# A nanobody interface with a VapC toxin from Brevundimonas

## The starting design and its footprint

The starting design was a nanobody (VHH) of 122 residues, modelled against a VapC family toxin from a type II toxin-antitoxin system of Brevundimonas sp. It sat against a largely helical surface, using both its loops and its framework. Residues are numbered sequentially along each chain, without an antibody numbering scheme.

Target sequence: MSTIILDSNVLLWWMAGEDRLLRTGWIERIDTQPGMSLSVVSPWELWVRVGTGKLVLPPAFDRVLAEARFDLLPISVADGRRAGLLPLLHKDPFDRMIIAQALNRDATVVTGDKDFAQYGVRTILV

Starting nanobody: EVQLQASGGGFVQPGGSLRLSCAASGATSSNDAKGWFRQAPGKEREFVSAISNGGGEIHYYADSVKGRFTISRDNSKNTVYLQMNSLRAEDTATYYCAWLKRSEDTPSRLYWGQGTQVTVSS

Modelled complex:
Amino acid sequence: MSTIILDSNVLLWWMAGEDRLLRTGWIERIDTQPGMSLSVVSPWELWVRVGTGKLVLPPAFDRVLAEARFDLLPISVADGRRAGLLPLLHKDPFDRMIIAQALNRDATVVTGDKDFAQYGVRTILV
Amino acid sequence: EVQLQASGGGFVQPGGSLRLSCAASGATSSNDAKGWFRQAPGKEREFVSAISNGGGEIHYYADSVKGRFTISRDNSKNTVYLQMNSLRAEDTATYYCAWLKRSEDTPSRLYWGQGTQVTVSS
Repeated sequence: MSTIILDSNVLLWWMAGEDRLLRTGWIERIDTQPGMSLSVVSPWELWVRVGTGKLVLPPAFDRVLAEARFDLLPISVADGRRAGLLPLLHKDPFDRMIIAQALNRDATVVTGDKDFAQYGVRTILV
Repeated sequence: EVQLQASGGGFVQPGGSLRLSCAASGATSSNDAKGWFRQAPGKEREFVSAISNGGGEIHYYADSVKGRFTISRDNSKNTVYLQMNSLRAEDTATYYCAWLKRSEDTPSRLYWGQGTQVTVSS
């Protein structure tokens, strides 16, 4: 069984109950199935969006994240190297780290962004 | 906090029809999404249909059921319905009502009813 990593937007959609995620069945899967992973860069990215005025997070965000049973993925030196050396396509540094972490772990990323696959990482498009 | 009571399953021949009902009680809102999932033996649970109020009432259908299934609601009874026409053997599954409670103050929460069996066989 390969590791499943949620990208930052999928985490956000799960919390908000977005229709796009509901109709894929992934709200249920995230709520009930073990072995879901989350990069530590995802909370960082989301709080950057809050800090720059681009996002409002619900007051319970940190509590819900702590109560969820995600395996939190730290950043390794190897992750940093791979993220830095990825081809210069139109991806931001948070996405590049998630892709690097997935490649280094032979993991699959659940994402709404079809362009993740350009890096050769396995994706489940939601 | 939301309790769901689903009914309407049964045995039917191919080409037949069934109507599923799911009544909700408890703390519900017009902004909640509501709908149906199904699970066949040995398979993962899959989306069937939903009604959502994200920017106006929107009806969603899985590609496999479009044109054959119709979702509807009766807000006065806090009930969602799934009319299933032109049933096929591959529609055989346990059908689950789902209710997605939304809140601006807390993350969304998905509630499930008891499954109701639909069996399509000649």

The target's Asp19 formed a polar hub, accepting hydrogen bonds from the binder's Ser52 in CDR2 and Tyr60 in the framework, and making a salt bridge with Arg102 in CDR3. The rest of CDR3 followed the target's surface, with Leu100 against Gly17 and Leu22, Pro107 against Met15 and Val64, Ser108 bonded to the nearby backbone, and Leu110 against Ile27 and Glu28. From the framework, Phe37, Phe47 and Trp112 rested on the target's stretch from Leu22 to Glu28, while Glu44 paired with its Arg29.

All structures and binding effects described here were computed, and however plausible, they remain predictions. In each round a script applied a pair of edits to the reference, meaning the best design up to that point. Because the edits were paired, explanations involving either one alone are inferences.

## CDR2 and the adjoining CDR3 contacts

In round 1, S52Q/L100Q was predicted to bind far more weakly than the starting design. The variant could not be placed reliably, so only the old contacts offered clues. Glutamine can donate a hydrogen bond, but it may have been too long to reproduce the one from Ser52 to the target's Asp19. At position 100, it brought a polar amide to a spot where leucine had covered the target's Gly17 and Leu22.

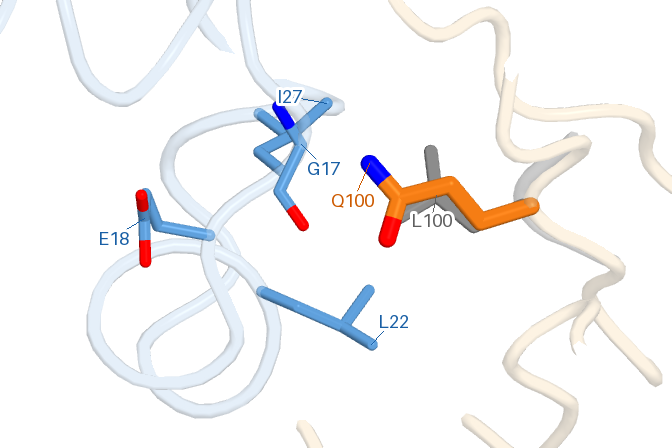
L100Q beside the target's Gly17, Glu18, Leu22 and Ile27, with the old side chain in gray, the new one in orange and target residues in blue. Here and below, any dashes link polar atoms that lie close in one sampled model; a bond that most other predictions lack is treated as absent in the text.

Round 2 tested S52V/P107L, and predicted affinity fell sharply, with no dependable model of the complex. Valine has no hydroxyl to offer the target's Asp19. Leucine could in principle have suited the target's nonpolar Met15 and Val64, but it may have needed more room than the compact proline ring.

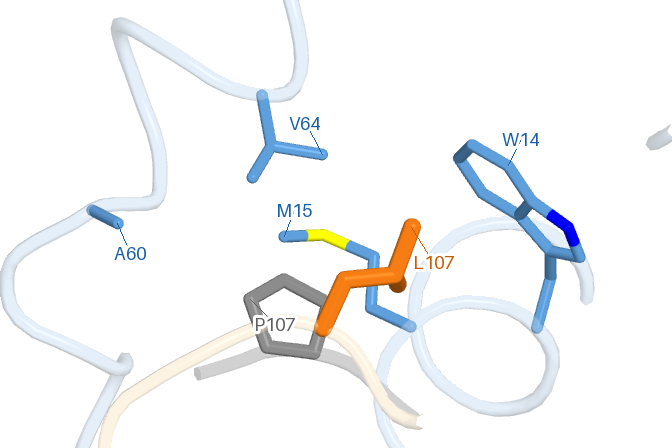
P107L with the target's Trp14, Met15, Ala60 and Val64.

The S52T/L100I pair of round 3 also ranked far lower. This was striking because both edits were conservative: threonine kept the hydroxyl, and isoleucine kept the size and hydrophobicity of leucine. Both branch close to the backbone, however, which might have disturbed the fit against the target's Asp19 or Leu22. The binding mode was too uncertain to check this.

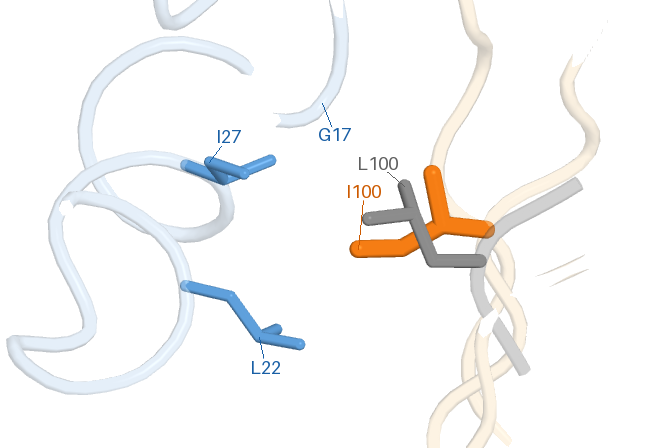
L100I with the target's Gly17, Leu22 and Ile27.

In round 4, A50M/S108L was strongly disfavored by the calculation and yielded no convincing complex. The binder's Ala50 had only grazed the target's Leu22, but that did not guarantee space for methionine. Ser108 had hydrogen-bonded to the backbone of the target's Trp14 and Gly17, while its own main chain paired with that of Met15. Leucine removed the hydroxyl and probably crowded this close approach. The starting design remained the reference.

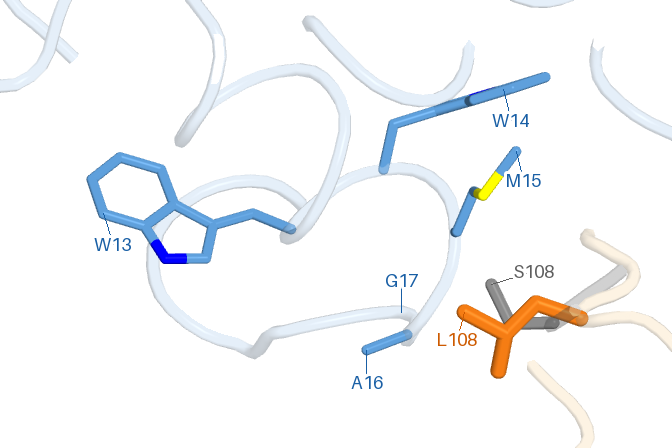
S108L beside the target's segment from Trp13 to Gly17.

## The middle of CDR3

Round 5 introduced D105E/S108A, and predicted affinity increased. Alanine gave up the serine's hydrogen bonds to the target's Trp14 and Gly17 but retained the main-chain bond to Met15, suggesting that small size mattered more here than the hydroxyl. Asp105 had only brushed the target's Pro58, Pro59 and Ala60, whereas Glu105 made a hydrogen bond involving the backbone with its Arg63.

Other binder residues adjusted as well. Glu104 formed a main-chain bond with the target's Ala60, Pro107 shifted from Met15 to Trp14, and the framework's Arg45 gained a salt bridge with Glu28. The gain could not be assigned to either edit, and both were carried into the new reference.

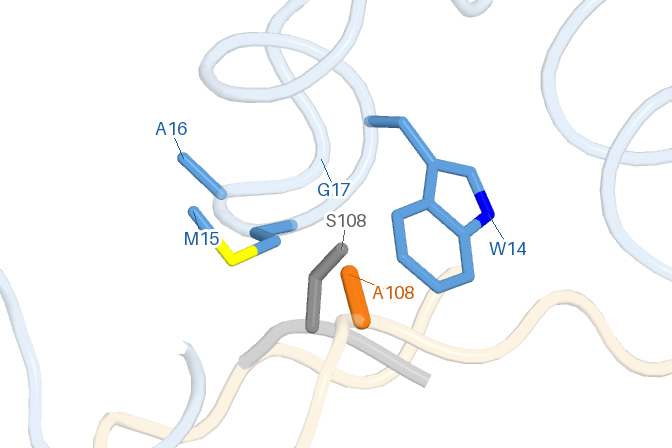
S108A with the target's Trp14, Met15, Ala16 and Gly17.

With P107V/A108L in round 6, the design ranked far below this reference and lost its well-defined placement. Pro107 had lain against the target's Trp14 and Val64, and valine would have changed both the shape of that contact and the stiffness of the loop. Leucine at 108 had now appeared in a second large loss, consistent with a shortage of space beside the backbone of the target's Met15.

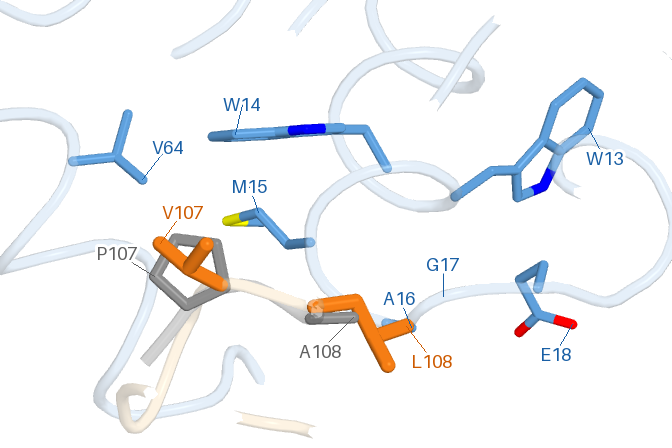
A108L and P107V near the target's segment from Trp13 to Glu18 and its Val64.

## Arg102 and the Asp19 patch

In round 7, R102Y/E104Q was predicted to bind much more weakly. The binder's Arg102 had combined a salt bridge to the target's Asp19 with a hydrogen bond to the backbone of Gly17, and neutral tyrosine could not supply the charge. Glu104 had bonded to the target's Ala60 through its main chain, which glutamine also possesses. The arginine edit was therefore the likelier cause, although no reliable structure emerged to confirm it.

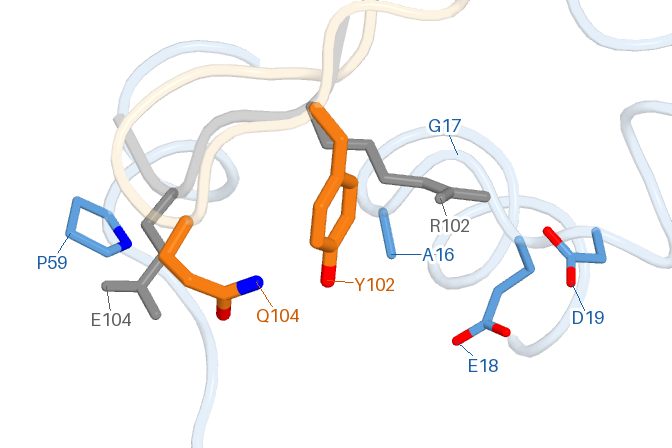
R102Y and E104Q with the target's Ala16 to Asp19 and Pro59.

For R102F/L110R in round 8, predicted affinity decreased steeply. Phenylalanine offered neither the charge nor the hydrogen-bond donors of Arg102. The binder's Leu110 had rested against the target's Glu28, so an arginine there might have formed a salt bridge, but the variant was not placed with enough certainty to show one. A charge may also have been poorly suited to the neighboring Leu22 and Ile27 of the target.

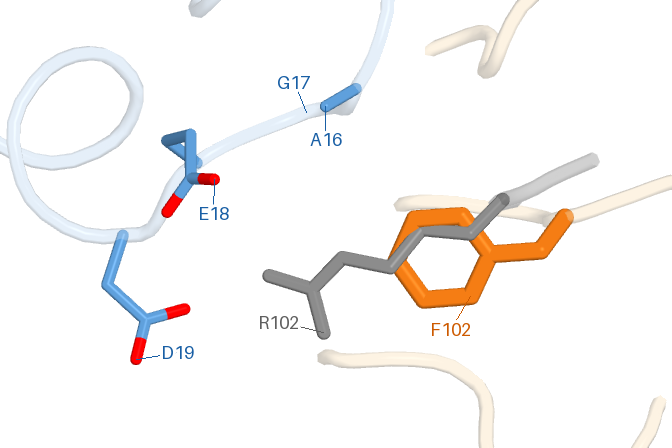
R102F with the target's Ala16, Gly17, Glu18 and Asp19.

Round 9 combined L100M/R102F, which the calculation again heavily disfavored, leaving the binding mode unresolved. In the reference, Leu100 touched the target's Gly17, Leu22 and Ile27, and flexible, nonpolar methionine was a chemically reasonable substitute. Any merit it had could have been masked by the loss of the salt bridge at 102.

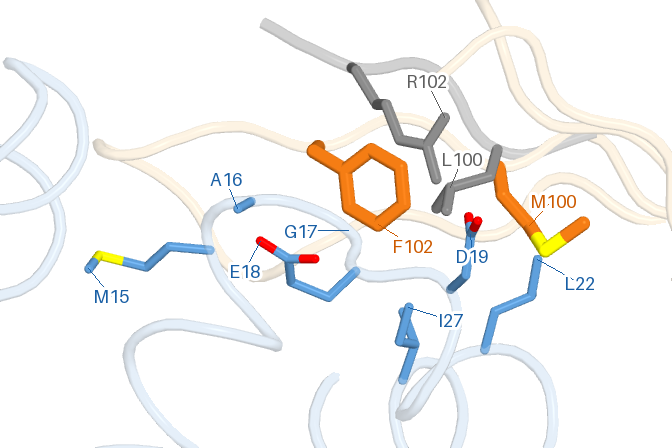
R102F and L100M beside the target's Met15 to Asp19, Leu22 and Ile27.

The L100V/R102I variant of round 10 likewise ranked far lower, without a trustworthy complex. Valine probably fell short of the surface that Leu100 had covered, and isoleucine gave the target's Asp19 no charged partner. Every replacement of Arg102 had removed the positive charge and accompanied a large loss, whichever edit came with it. The design from round 5 remained the reference.

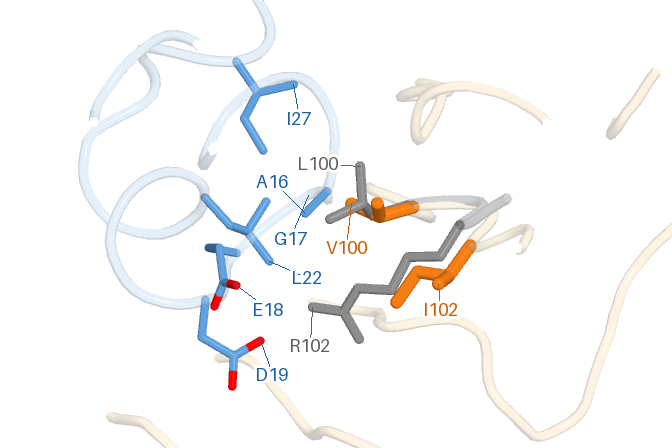
L100V and R102I beside the target's Ala16 to Asp19, Leu22 and Ile27.

## The Arg63–Val64 edge and the Ile27 patch

In round 11, S52I/T106I caused predicted affinity to fall markedly, and the nanobody could not be positioned with confidence. Isoleucine at 52 removed the hydroxyl that had bonded to the target's Asp19. The binder's Thr106 had lain against the target's Arg63, where a larger, wholly nonpolar side chain may have fitted less well, though the edit at 52 might have been sufficient on its own.

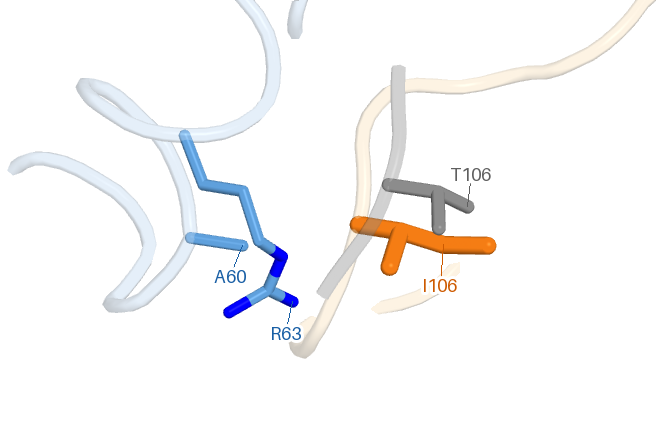
T106I with the target's Ala60 and Arg63.

Round 12 tested P107N/L110F, which was predicted to bind more tightly. Where Leu110 had contacted only the target's Glu28, Phe110 spread across Leu22, Ile27 and Glu28, plausibly because its broad ring covered more nonpolar surface. Asn107 kept the proline's contact with the target's Val64 and exchanged Trp14 for Met15, showing that proline was not essential.

The framework settled differently too. The binder's Phe37 moved from the target's Leu22 to Glu28, Phe47 picked up Leu22, and Arg45 remained against Glu28 without its salt bridge. Glu104 lost its main-chain bond to the target's Ala60, which Glu105 now made instead. The pair was favored despite these lost polar contacts, and both edits entered the reference.

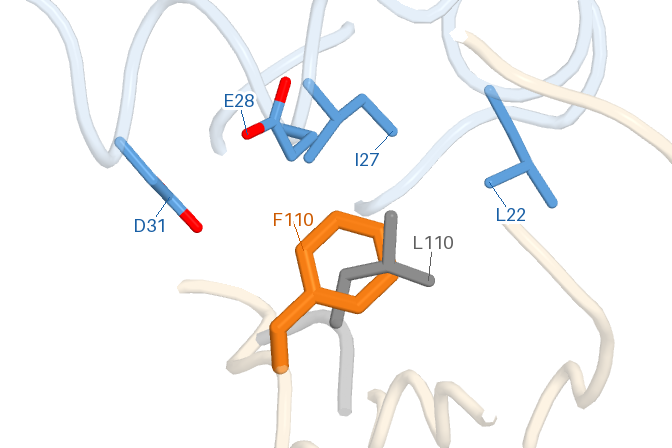
L110F with the target's Leu22, Ile27, Glu28 and Asp31.

The A50G/N107F variant in round 13 was strongly disfavored by the calculation and had no settled position on the target. Glycine removed the slight contact of Ala50 with the target's Leu22 and may have loosened the binder's backbone. Phenylalanine was possibly too bulky for the space that Asn107 had occupied beside the target's Met15 and Val64.

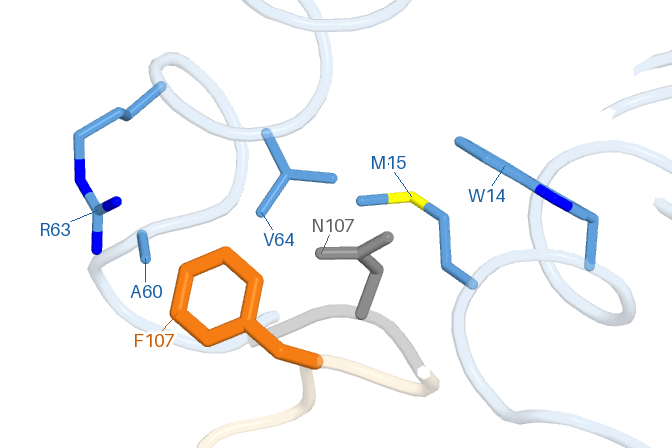
N107F with the target's Trp14, Met15, Ala60, Arg63 and Val64.

In round 14, E105G/F110A was predicted to bind far more weakly, again without a credible arrangement of the two chains. Alanine could not have covered the target's Leu22, Ile27 and Glu28 as the ring had. Glu105 had rested against the target's Pro59, and glycine would have reduced that contact while making the loop more flexible around its main-chain bond to Ala60.

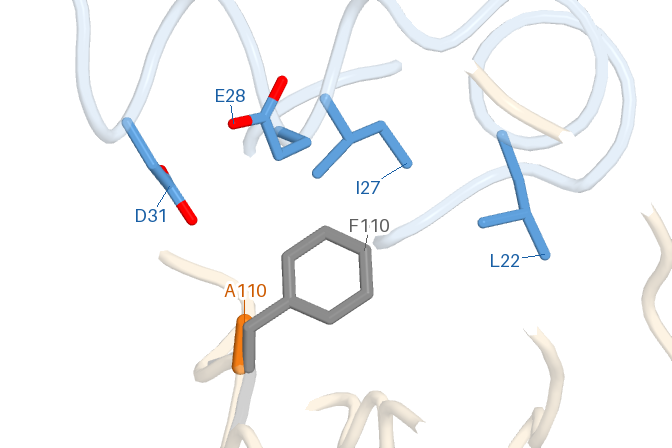
F110A with the target's Leu22, Ile27, Glu28 and Asp31.

Round 15 exchanged two side chains through L100F/F110L, and the design ranked much lower, its placement uncertain. Both positions had contacted the target's Leu22 and Ile27, yet they were not interchangeable. Leucine at 110 had been accommodated in earlier references, so the more likely problem was a ring at 100 crowding the target's Gly17.

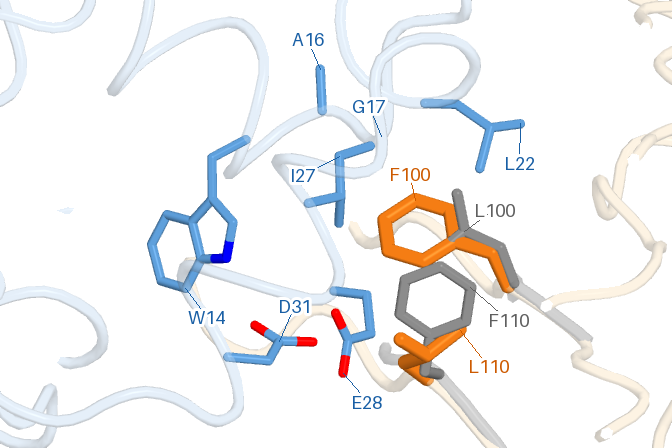
L100F and F110L near the target's Trp14, Gly17, Leu22, Ile27, Glu28 and Asp31.

## The final interface and the target's preferences

The best design overall was that of round 12, carrying D105E/P107N/S108A/L110F, all in CDR3. It ranked far higher than the starting design, and its interface was predicted with confidence.

Final nanobody: EVQLQASGGGFVQPGGSLRLSCAASGATSSNDAKGWFRQAPGKEREFVSAISNGGGEIHYYADSVKGRFTISRDNSKNTVYLQMNSLRAEDTATYYCAWLKRSEETNARFYWGQGTQVTVSS

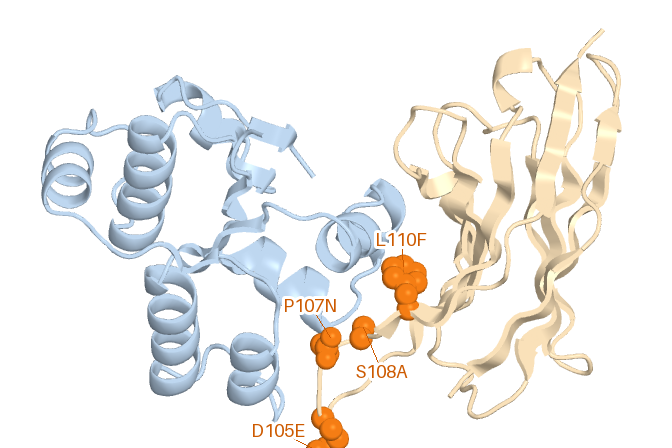
The whole final complex, with the target in pale blue, the binder in pale orange and the side chains that differ from the start as orange spheres.

The predictions favored a binder that surrounded the target's Asp19 with polar partners: a positive charge from Arg102, a small hydroxyl from Ser52 and a hydrogen bond from Tyr60. Next to this hub, the target's Leu22 and Ile27 were best served by nonpolar side chains of specific shape, with leucine at 100 and phenylalanine at 110. The framework's Phe37, Glu44, Arg45, Phe47 and Trp112 supported the interface from the target's Leu22 to Arg29, although they, like Tyr60, were never varied.

Along the target's Met15 and Val64, the calculation preferred compact residues, with alanine at 108 allowing the backbones to pair and asparagine or proline at 107. Glutamate at 105 suited the edge near the target's Pro59 and Ala60. Within the limits of paired edits, the predictions argued against removing the charge at 102, replacing Ser52 or Leu100 even with close relatives, changing the size of Ala50, placing larger hydrophobic residues at 107 or 108, and making position 110 small or charged.